# Mutating a nanobody against a bacterial coiled-coil protein

The target was a bacterial coiled coil domain-containing protein.

Target sequence: MSEKSAYEQKLRAKLDELQAEVDKLKAKAQGAQADARIKQEQQQEIDKLEERRDEMREKLDELRNSSDDAWDDIKAGAERAWDSLSDSLEKARSRFK

Starting nanobody, numbered sequentially along the chain: QWQLVESGGGLVQAGGSLRLSCTASGFDFSFSSMGWYRQTAGNEREWVAAIDAIGRTNYADSVKGRFTISRDNAKNTVYLQMNSLKPEDTAVYYCAARNSIRRTGEGDYEYWGQGTPVTVSS

Co-folded model of the target and the binder:
């Protein structure tokens, strides 16, 4: 297994784990007894989180399809996408207490 | 709730090696950021190393090239391999954690172990 392939698989596994966290937040939003404004805010945070997750998935697909010559630049891009996703998850968690 | 337990400290000759372990329980270890700090008597805790949820590492200049932080998510354990030890590495070493998937450096940790003493004799 190449270094690129091993790295891509590790990040994809982490994305799968993060998807489980997203699912927990979605379940909390569906079960919450809160006014409409709070529910709208929660849904907005979930939407942003899912957008960042989709961006991360696209970066992983890029990594998978990249040549070895482009590896360092695409790795840096994938790590920036991960950081954006991590920030969105932390922000979403704070909205759900 | 988070619980962190360090082990592996002891007495070692200068130039020697030690491997510290920190086992975590009661939470999502694979999404945590982990770090090591050390403290000498009468001083503030000094950051040593950090590792985030995807394995990115960062080190204090004083230990770079000599110490290696790593993690084993299956065992909920973070390690600090300390090589080429010097008398100035003598300290109590603390494991630290943050429930955050973002890379952290110095100063962001919420949970702490009790510490494991390391003595490096000349």
């Amino acid at each position: 297994m190449s270094e690129k392939s091993a790295y891509e698989q590790k990040l994809r596994a982490k994305l799968d784990e993060l998807q489980a966290e997203v699912d927990k937040l979605k379940a909390k939003a569906q079960g919450a007894q809160a006014d409409a404004r709070i529910k709208q805010e929660q849904q907005q945070e979930i939407d942003k989180l899912e957008e960042r997750r989709d961006e991360m998935r696209e970066k992983l697909d890029e990594l998978r399809n990249s040549s070895d010559d482009a590896w360092d630049d695409i790795k840096a891009g994938a790590e920036r996408a991960w950081d954006s996703l991590s920030d969105s998850l932390e922000k979403a968690r704070s909205r759900f207490k | 709730q988070w619980q962190l337990v360090e082990s592996g400290g002891g007495l070692v000759q200068a130039g020697g090696s030690l491997r510290l372990s920190c086992t975590a329980s009661g939470f999502d270890f694979s999404f945590s950021s982990m770090g090591w700090y050390r403290q000498t008597a009468g001083n503030e805790r000094e950051w040593v190393a950090a590792i985030d949820a995807i394995g990115r590492t960062n080190y204090a200049d004083s230990v770079k090239g000599r110490f290696t932080i790593s993690r084993d998510n299956a065992k909920n354990t973070v390690y600090l391999q300390m090589n080429s030890l010097k008398p100035e590495d003598t300290a109590v070493y603390y494991c630290a954690a943050r429930n955050s998937i973002r890379r952290t450096g110095e100063g962001d940790y919420e949970y702490w172990g009790q510490g494991t003493p390391v003595t490096v004799s000349s």

All structures and changes in binding described here came from computational prediction, not from measurement.

Step 1. The nanobody mutations I54V/I101N/R102Y reduced predicted binding. In the starting design, Ile54 had rested against target Leu11, Lys14 and Trp82, Ile101 against target Trp82, Ser86 and Leu89, and Arg102 had formed a salt bridge with target Asp87. The variant could not be placed reliably, so the loss of hydrophobic surface and a charge pair was only a plausible cause. The starting design remained the current lead.

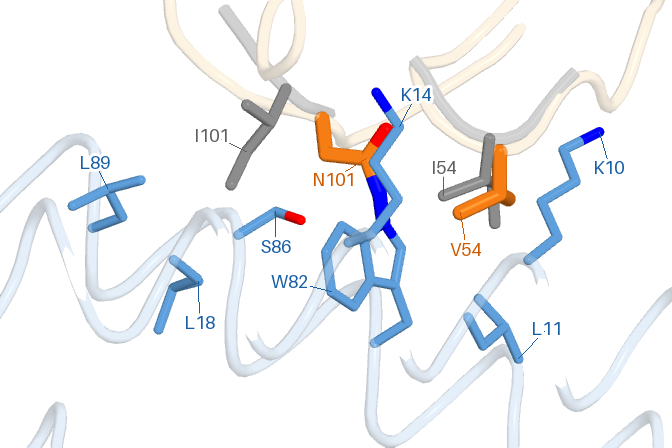
I54V and I101N, with old side chains in gray, new ones in orange, and target Lys10, Leu11, Lys14, Trp82, Ser86 and Leu89 in blue. Here and below, any dashes link polar atoms that lie close in one sampled model; the text follows the consensus of the predictions, so the two can differ.

Step 2. With D28T/S32Y/A53I, predicted affinity rose sharply, and this variant became the current lead. In CDR1, Asp28 had sat near the like-charged target Glu21, whereas Thr28 hydrogen-bonded to target Glu90 and Arg93. Tyr32 reached target Glu90, where serine had made no lasting contact. In CDR2, Ala53 had only grazed target Lys14, but Ile53 made a backbone hydrogen bond to it and packed against both it and target Trp82. The nanobody shifted, bringing Phe31 onto target Trp82 and Leu89, while Ile54 gained target Tyr7 and gave up Leu11, Trp82 and a backbone bond to Lys10. Less repulsion and better burial probably contributed, though no mutation was tested alone.

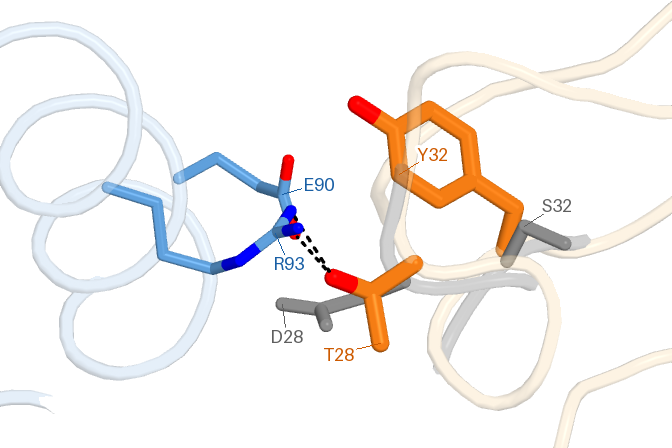
D28T and S32Y beside target Glu90 and Arg93, with the old binder laid onto the new pose.

Step 3. F27T/S30G/N99Q/R102Y made predicted binding much weaker than the current lead's. Gly30 kept a backbone bond to target Lys14 but lacked the hydroxyl that had bonded to Lys14 and Glu17. Gln99 lay against target Glu90, abandoning Asn99's hydrogen bond to target Ser86, and Tyr102 lost arginine's marginal contacts. As the pose shifted, Thr27 bonded to target Arg93, but Thr28 no longer did, and Arg56 left target Tyr7.

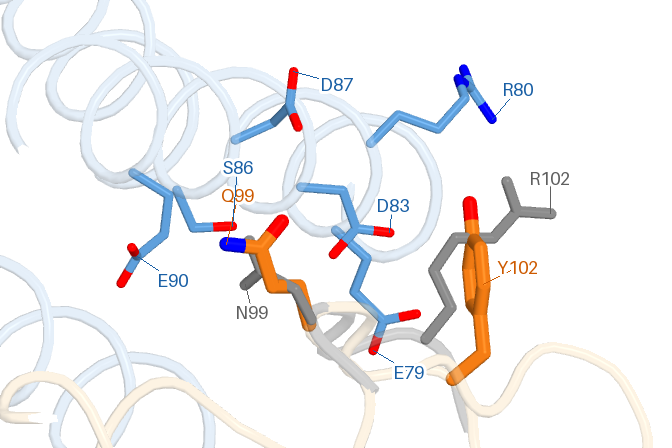
N99Q and R102Y near target Glu79, Asp83, Ser86 and Glu90.

Step 4. I54L/R56S/R103P/G105E improved predicted binding and was carried forward into the current lead. Ile54 had touched target Tyr7 and Lys10, and Leu54 added Leu11 and Lys14, perhaps because leucine branches farther from the backbone. Ser56 gave up arginine's packing on target Tyr7 and salt bridge to Glu79, but also removed a positive charge near target Lys75. The nanobody's Arg102 took over that salt bridge. Positions 103 and 105 made no steady contact before or after.

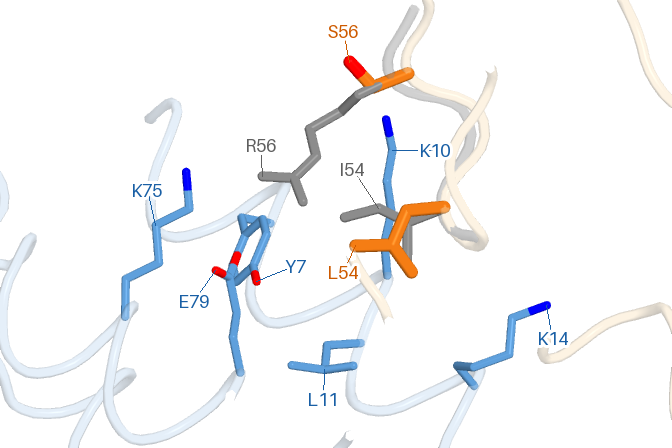
I54L and R56S with target Tyr7, Lys10, Leu11, Lys14, Lys75 and Glu79.

Step 5. The F27S/F31S/N99Y variant was expected to be a far weaker binder. Phe31 had spanned two helical stretches of the target, touching Lys14, Glu17, Leu18 and Glu21 on one and Trp82 and Leu89 on the other. Serine probably could not fill that space, although Asn99's bond to target Ser86 and Phe27's light contact were also at stake. No dependable pose emerged to distinguish these explanations.

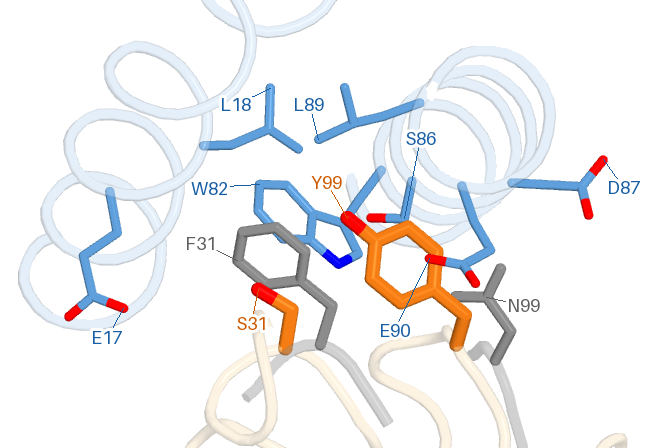
F31S and N99Y among target Glu17, Leu18, Trp82, Ser86 and Leu89.

Step 6. After S30K/Y32T/L54Y/S100K, predicted affinity fell. Lys30 formed salt bridges with target Glu17 and Glu21, but Tyr54 missed target Tyr7 and Leu11, Thr32 lost a faint contact, and Lys100 merely lay against target Asp83, to which serine had hydrogen-bonded. Ile53 lost target Trp82 and its backbone bond to Lys14, Asn99 lost its bond to target Ser86, and Glu110 approached the like-charged target Asp87. The new charge pairs apparently could not repay these costs.

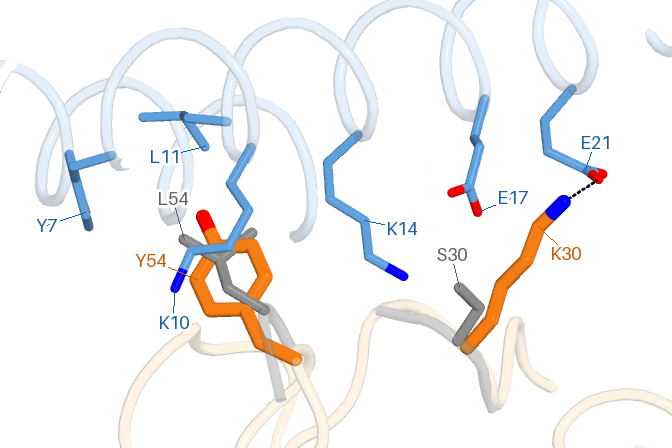
L54Y and S30K with target Tyr7, Lys10, Leu11, Lys14, Glu17 and Glu21.

Step 7. F27Q/L54F/N99Y/R102G was expected to hurt binding greatly. The mutations replaced the leucine fitted against target Tyr7, Lys10, Leu11 and Lys14, the asparagine bonded to target Ser86, and the arginine paired with target Glu79. Aromatic rings may have been too bulky at 54 or 99, but without a trustworthy pose this remained a guess.

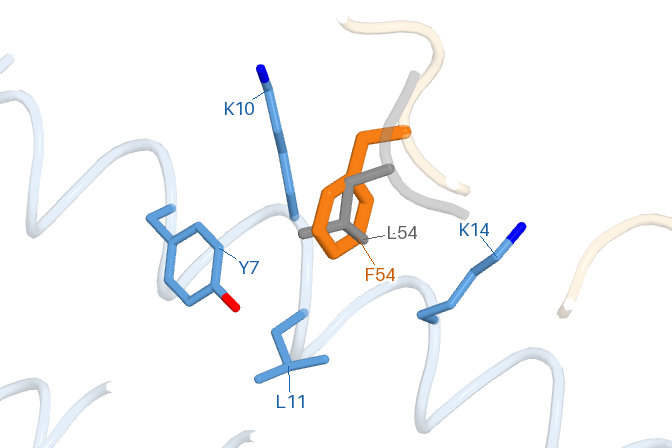
L54F beside target Tyr7, Lys10, Leu11 and Lys14.

Step 8. For S30Q/S100R/I101R, predicted binding was weaker. Arg100 turned a hydrogen bond with target Asp83 into a salt bridge. However, Arg101 found no stable partner, whereas Ile101 had packed against target Leu11 and Glu79 and made a backbone bond to Asp83. Gln30 lost serine's hydrogen bonds. The nanobody shifted, gaining bonds from Phe31 and Tyr32 to target Trp82 and Ser86, while Ile53 left target Lys14 and Asn99 lost its bond.

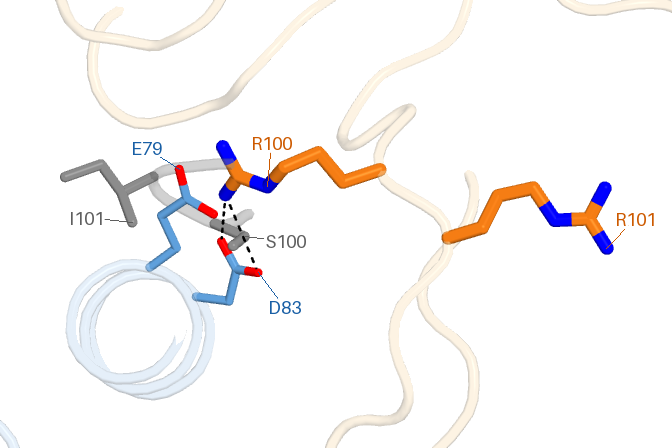
I101R and S100R near target Glu79 and Asp83, with the old binder laid onto the new pose.

Step 9. S30N/F31W/L54I greatly reduced predicted binding. Asn30 only brushed target Lys14 and Glu17, where serine had hydrogen-bonded to both. Trp31 kept most of phenylalanine's neighbors but lost target Glu21, and the return to Ile54 gave up target Leu11 and Lys14. Each mutation was chemically conservative, which suggested that this surface was sensitive to exact shape.

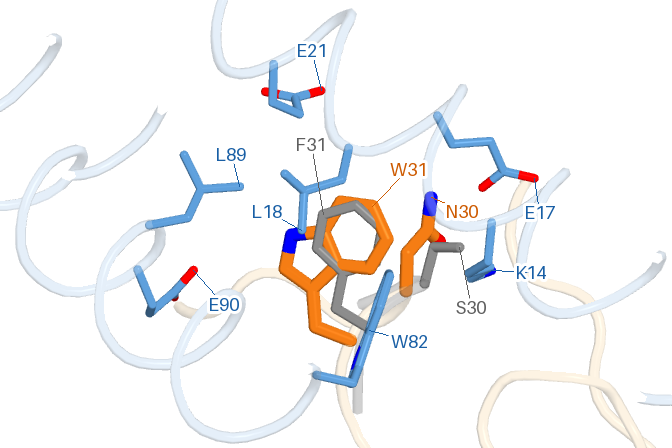
F31W and S30N among target Lys14, Glu17, Leu18, Glu21, Trp82 and Leu89.

Step 10. With G26H/I53F/S100Y, predicted affinity fell steeply. Phe53 reached target Leu11 but lost the backbone bond to Lys14, and the nanobody's Ile101 came off Leu11, as though displaced by the ring. Tyr100 still engaged target Asp83, while His26 had no lasting contact. Ser30 also lost a bond to target Lys14, and Glu110 moved near the negatively charged target Asp87.

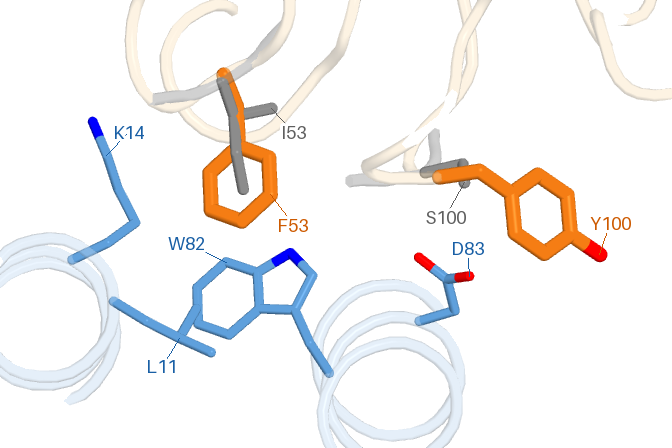
I53F and S100Y with target Leu11, Lys14, Trp82 and Asp83.

Step 11. T28I/R98L/I101L left predicted binding essentially unchanged, and the current lead was kept. Ile28 exchanged threonine's hydrogen bonds for packing against target Glu21 and Arg93, suggesting that those bonds were replaceable. Leu101 preserved isoleucine's contacts and added target Trp82. Neither residue at position 98 engaged the target steadily.

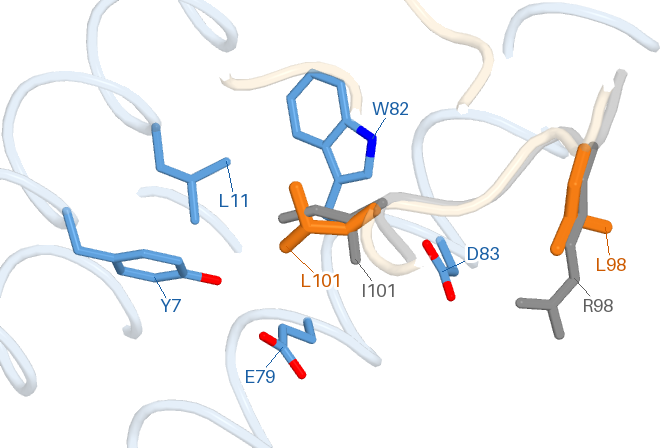
I101L and R98L with target Tyr7, Leu11, Glu79, Trp82 and Asp83.

Step 12. F27H/F31Y/R102W gave much weaker predicted binding, and no pose could be assigned with confidence. Tyr31 added a hydroxyl to a ring that had nestled against target Leu18, Trp82 and Leu89, and burying an unpaired polar group is generally costly. That explanation was tentative, since Arg102's salt bridge and Phe27's slight contact with target Glu90 were also affected.

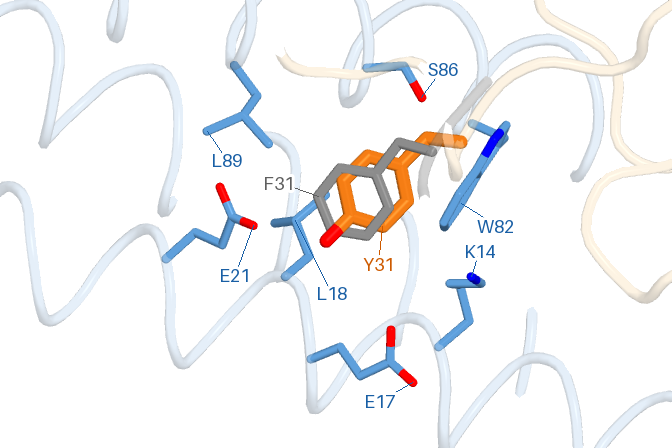
F31Y among target Lys14, Glu17, Leu18, Glu21, Trp82 and Leu89.

Step 13. A nanobody carrying F31W/I53T/N99D was expected to be a much weaker binder. Its placement was uncertain, leaving only the old contacts as a guide. Phe31 and Ile53 had both leaned on target Trp82, so enlarging one and making the other polar may have spoiled that cluster. Asp99 also put a negative charge where asparagine had bonded to target Ser86, in an acidic stretch of helix.

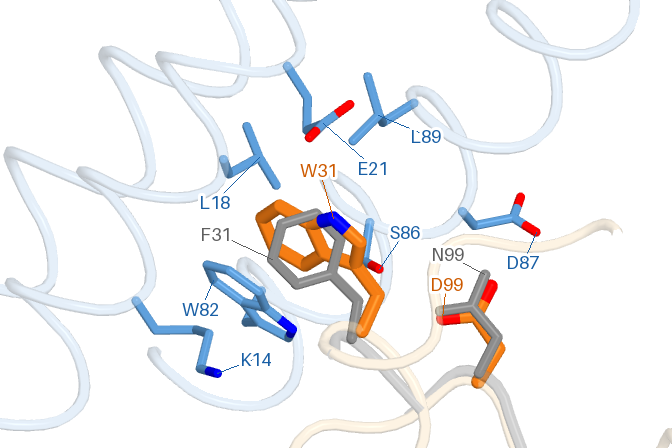
F31W and N99D near target Leu18, Trp82, Ser86 and Asp87, with the variant laid onto the earlier design's pose.

Step 14. Under F27L/I53F/L54G/I101M, predicted binding was greatly reduced. Ile53, Leu54 and Ile101 had together covered target Tyr7, Leu11, Lys14 and Trp82, whereas Phe27 had been peripheral. Enlarging one of the three, deleting another's side chain and making the third more flexible plausibly disrupted their fit, but the modelled complex was too uncertain to show it.

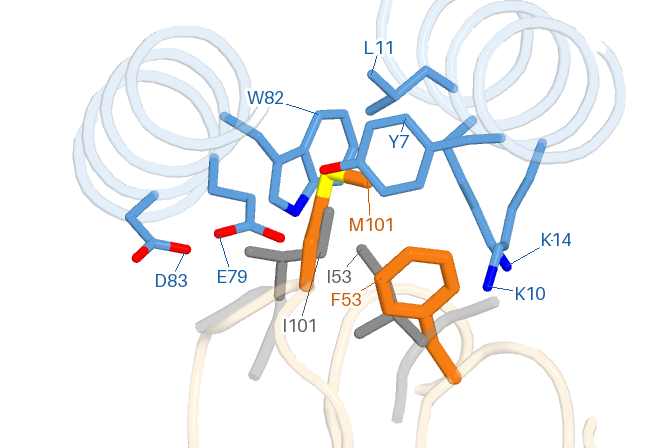
I101M and I53F with target Tyr7, Leu11, Lys14, Glu79, Trp82 and Asp83.

Step 15. With Y32F/R102S/E110D, predicted affinity stayed about level, so the current lead stood. Phe32 packed against target Glu90, which tyrosine had only skimmed, and position 110 remained out of contact. Ser102 lost the salt bridge to target Glu79 but also removed a like charge near target Lys75, two effects that may have cancelled.

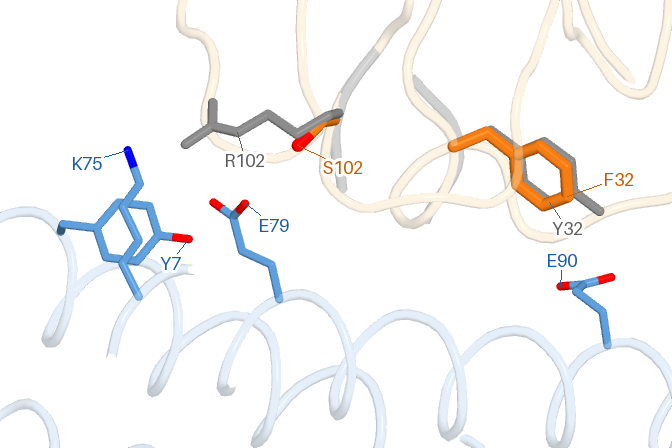
R102S and Y32F with target Tyr7, Lys75, Glu79 and Glu90.

Step 16. S30R/N99D/E106D caused a large fall in predicted affinity. The nanobody adopted a different pose, in which Arg30 paired with target Glu79 and Asp83, and Asp99 with target Lys10 and Lys14. Each position had thus left its hydrogen bonds for opposite charges on the other helical stretch, apparently a poor exchange. Position 106 had no steady partner in either pose.

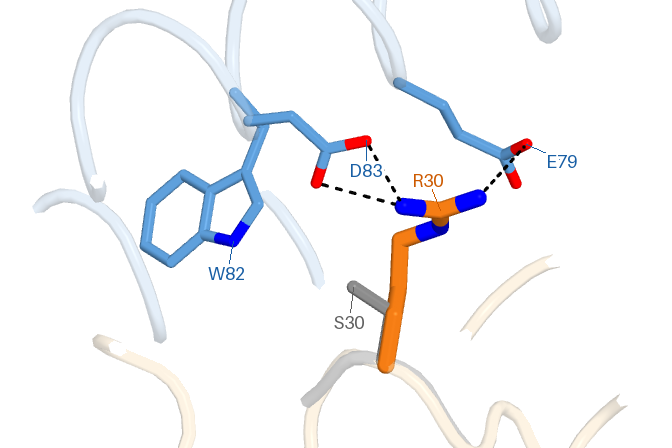
S30R near target Glu79, Trp82 and Asp83, with the old binder laid onto the new pose.

Step 17. F27R/S100H/I101R was expected to hurt binding severely. Arg27 gained a salt bridge to target Asp87, but His100 and Arg101 lost the hold their predecessors had on target Asp83, Leu11 and Glu79. In the shifted pose, Phe31 and Tyr32 gained contacts, while Ser30 lost bonds to target Lys14 and Glu17, and Ile53 its bond to target Lys14. As in step 8, arginine seemed ill suited to the partly hydrophobic site at 101.

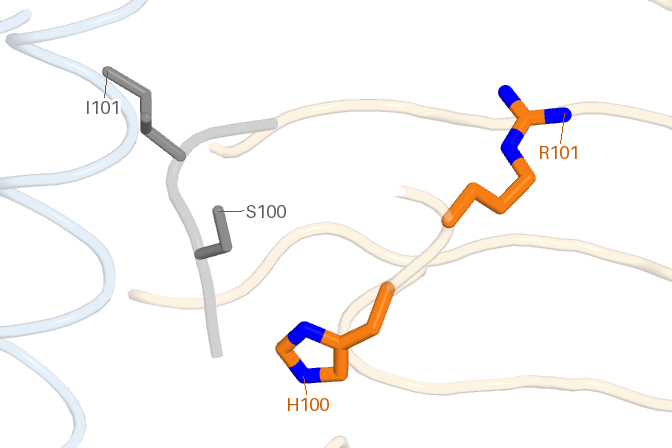
I101R and S100H, with the old binder laid onto the new pose and no target residue close enough to draw.

Step 18. F27Y/T28I/I53M/R102S weakened predicted binding. Tyr27 settled against target Glu90, which also gained hydrogen bonds from the nanobody's Tyr32 and Asn99. Ile28 traded its hydrogen bonds for packing on target Glu21, Leu89 and Arg93, and Ser102 lost the salt bridge, but both mutations had been tolerated earlier. Met53 kept isoleucine's packing without its backbone bond to target Lys14, making it a possible cause.

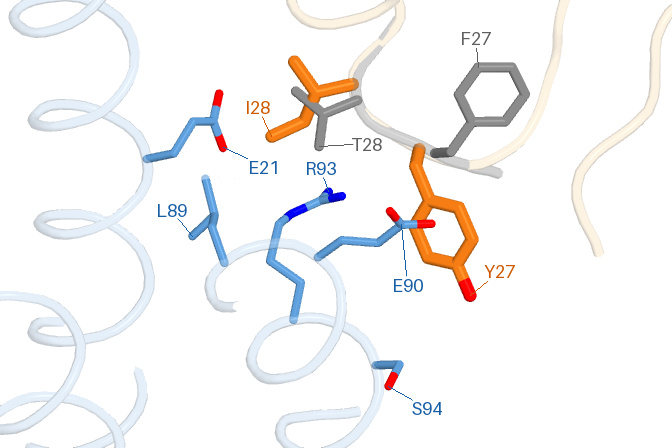
T28I and F27Y with target Glu21, Leu89, Glu90 and Arg93.

Step 19. After Y32S/M34L/I53A, predicted binding was far weaker. Ala53 retained the backbone bond to target Lys14 but no longer packed against Lys14 or Trp82. Ser32 lost a light touch on target Glu90, and position 34 stayed off the interface. Two of these mutations reversed part of step 2, and the contacts pointed to the missing bulk at 53 without proving it responsible.

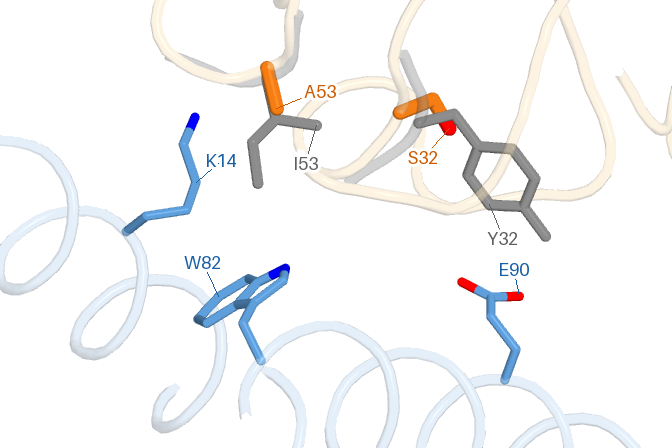
I53A and Y32S with target Lys14, Trp82 and Glu90.

The best design overall came from step 4 and carried D28T/S32Y/A53I/I54L/R56S/R103P/G105E. Its predicted binding was much stronger than the starting nanobody's, and its interface was modelled with confidence.

Final sequence: QWQLVESGGGLVQAGGSLRLSCTASGFTFSFYSMGWYRQTAGNEREWVAAIDILGSTNYADSVKGRFTISRDNAKNTVYLQMNSLKPEDTAVYYCAARNSIRPTEEGDYEYWGQGTPVTVSS

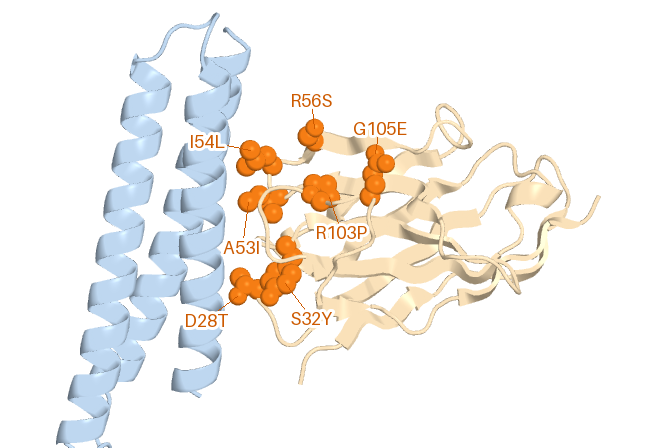
The whole final complex, with the target in pale blue, the nanobody in pale orange and side chains that differ from the start as orange spheres.

Because mutations always came in groups, preferences at single positions remained inferences. The predictions favored a closely fitted hydrophobic center on the binder: Phe31 against target Leu18, Trp82 and Leu89, Ile53 against target Lys14 and Trp82, Leu54 against target Tyr7 and Leu11, and isoleucine or leucine at 101 against target Leu11 and Glu79. Around it they favored small, neutral hydrogen-bonding residues: Ser30 for target Lys14 and Glu17, Asn99 for target Ser86, and Ser100 for target Asp83. The binder's rim was more forgiving, accepting uncharged threonine or isoleucine at 28, tyrosine or phenylalanine at 32, and arginine or serine at 102.

The predictions argued against a negative charge at binder position 28, against resizing or adding polarity to 31, 53 and 54, and against arginine at 101. Although the target's surface was rich in charges, variants that added salt bridges from 27, 30, 99 or 100 all had weaker predicted binding, so preserving the packing and hydrogen bonds was favored over adding charge pairs.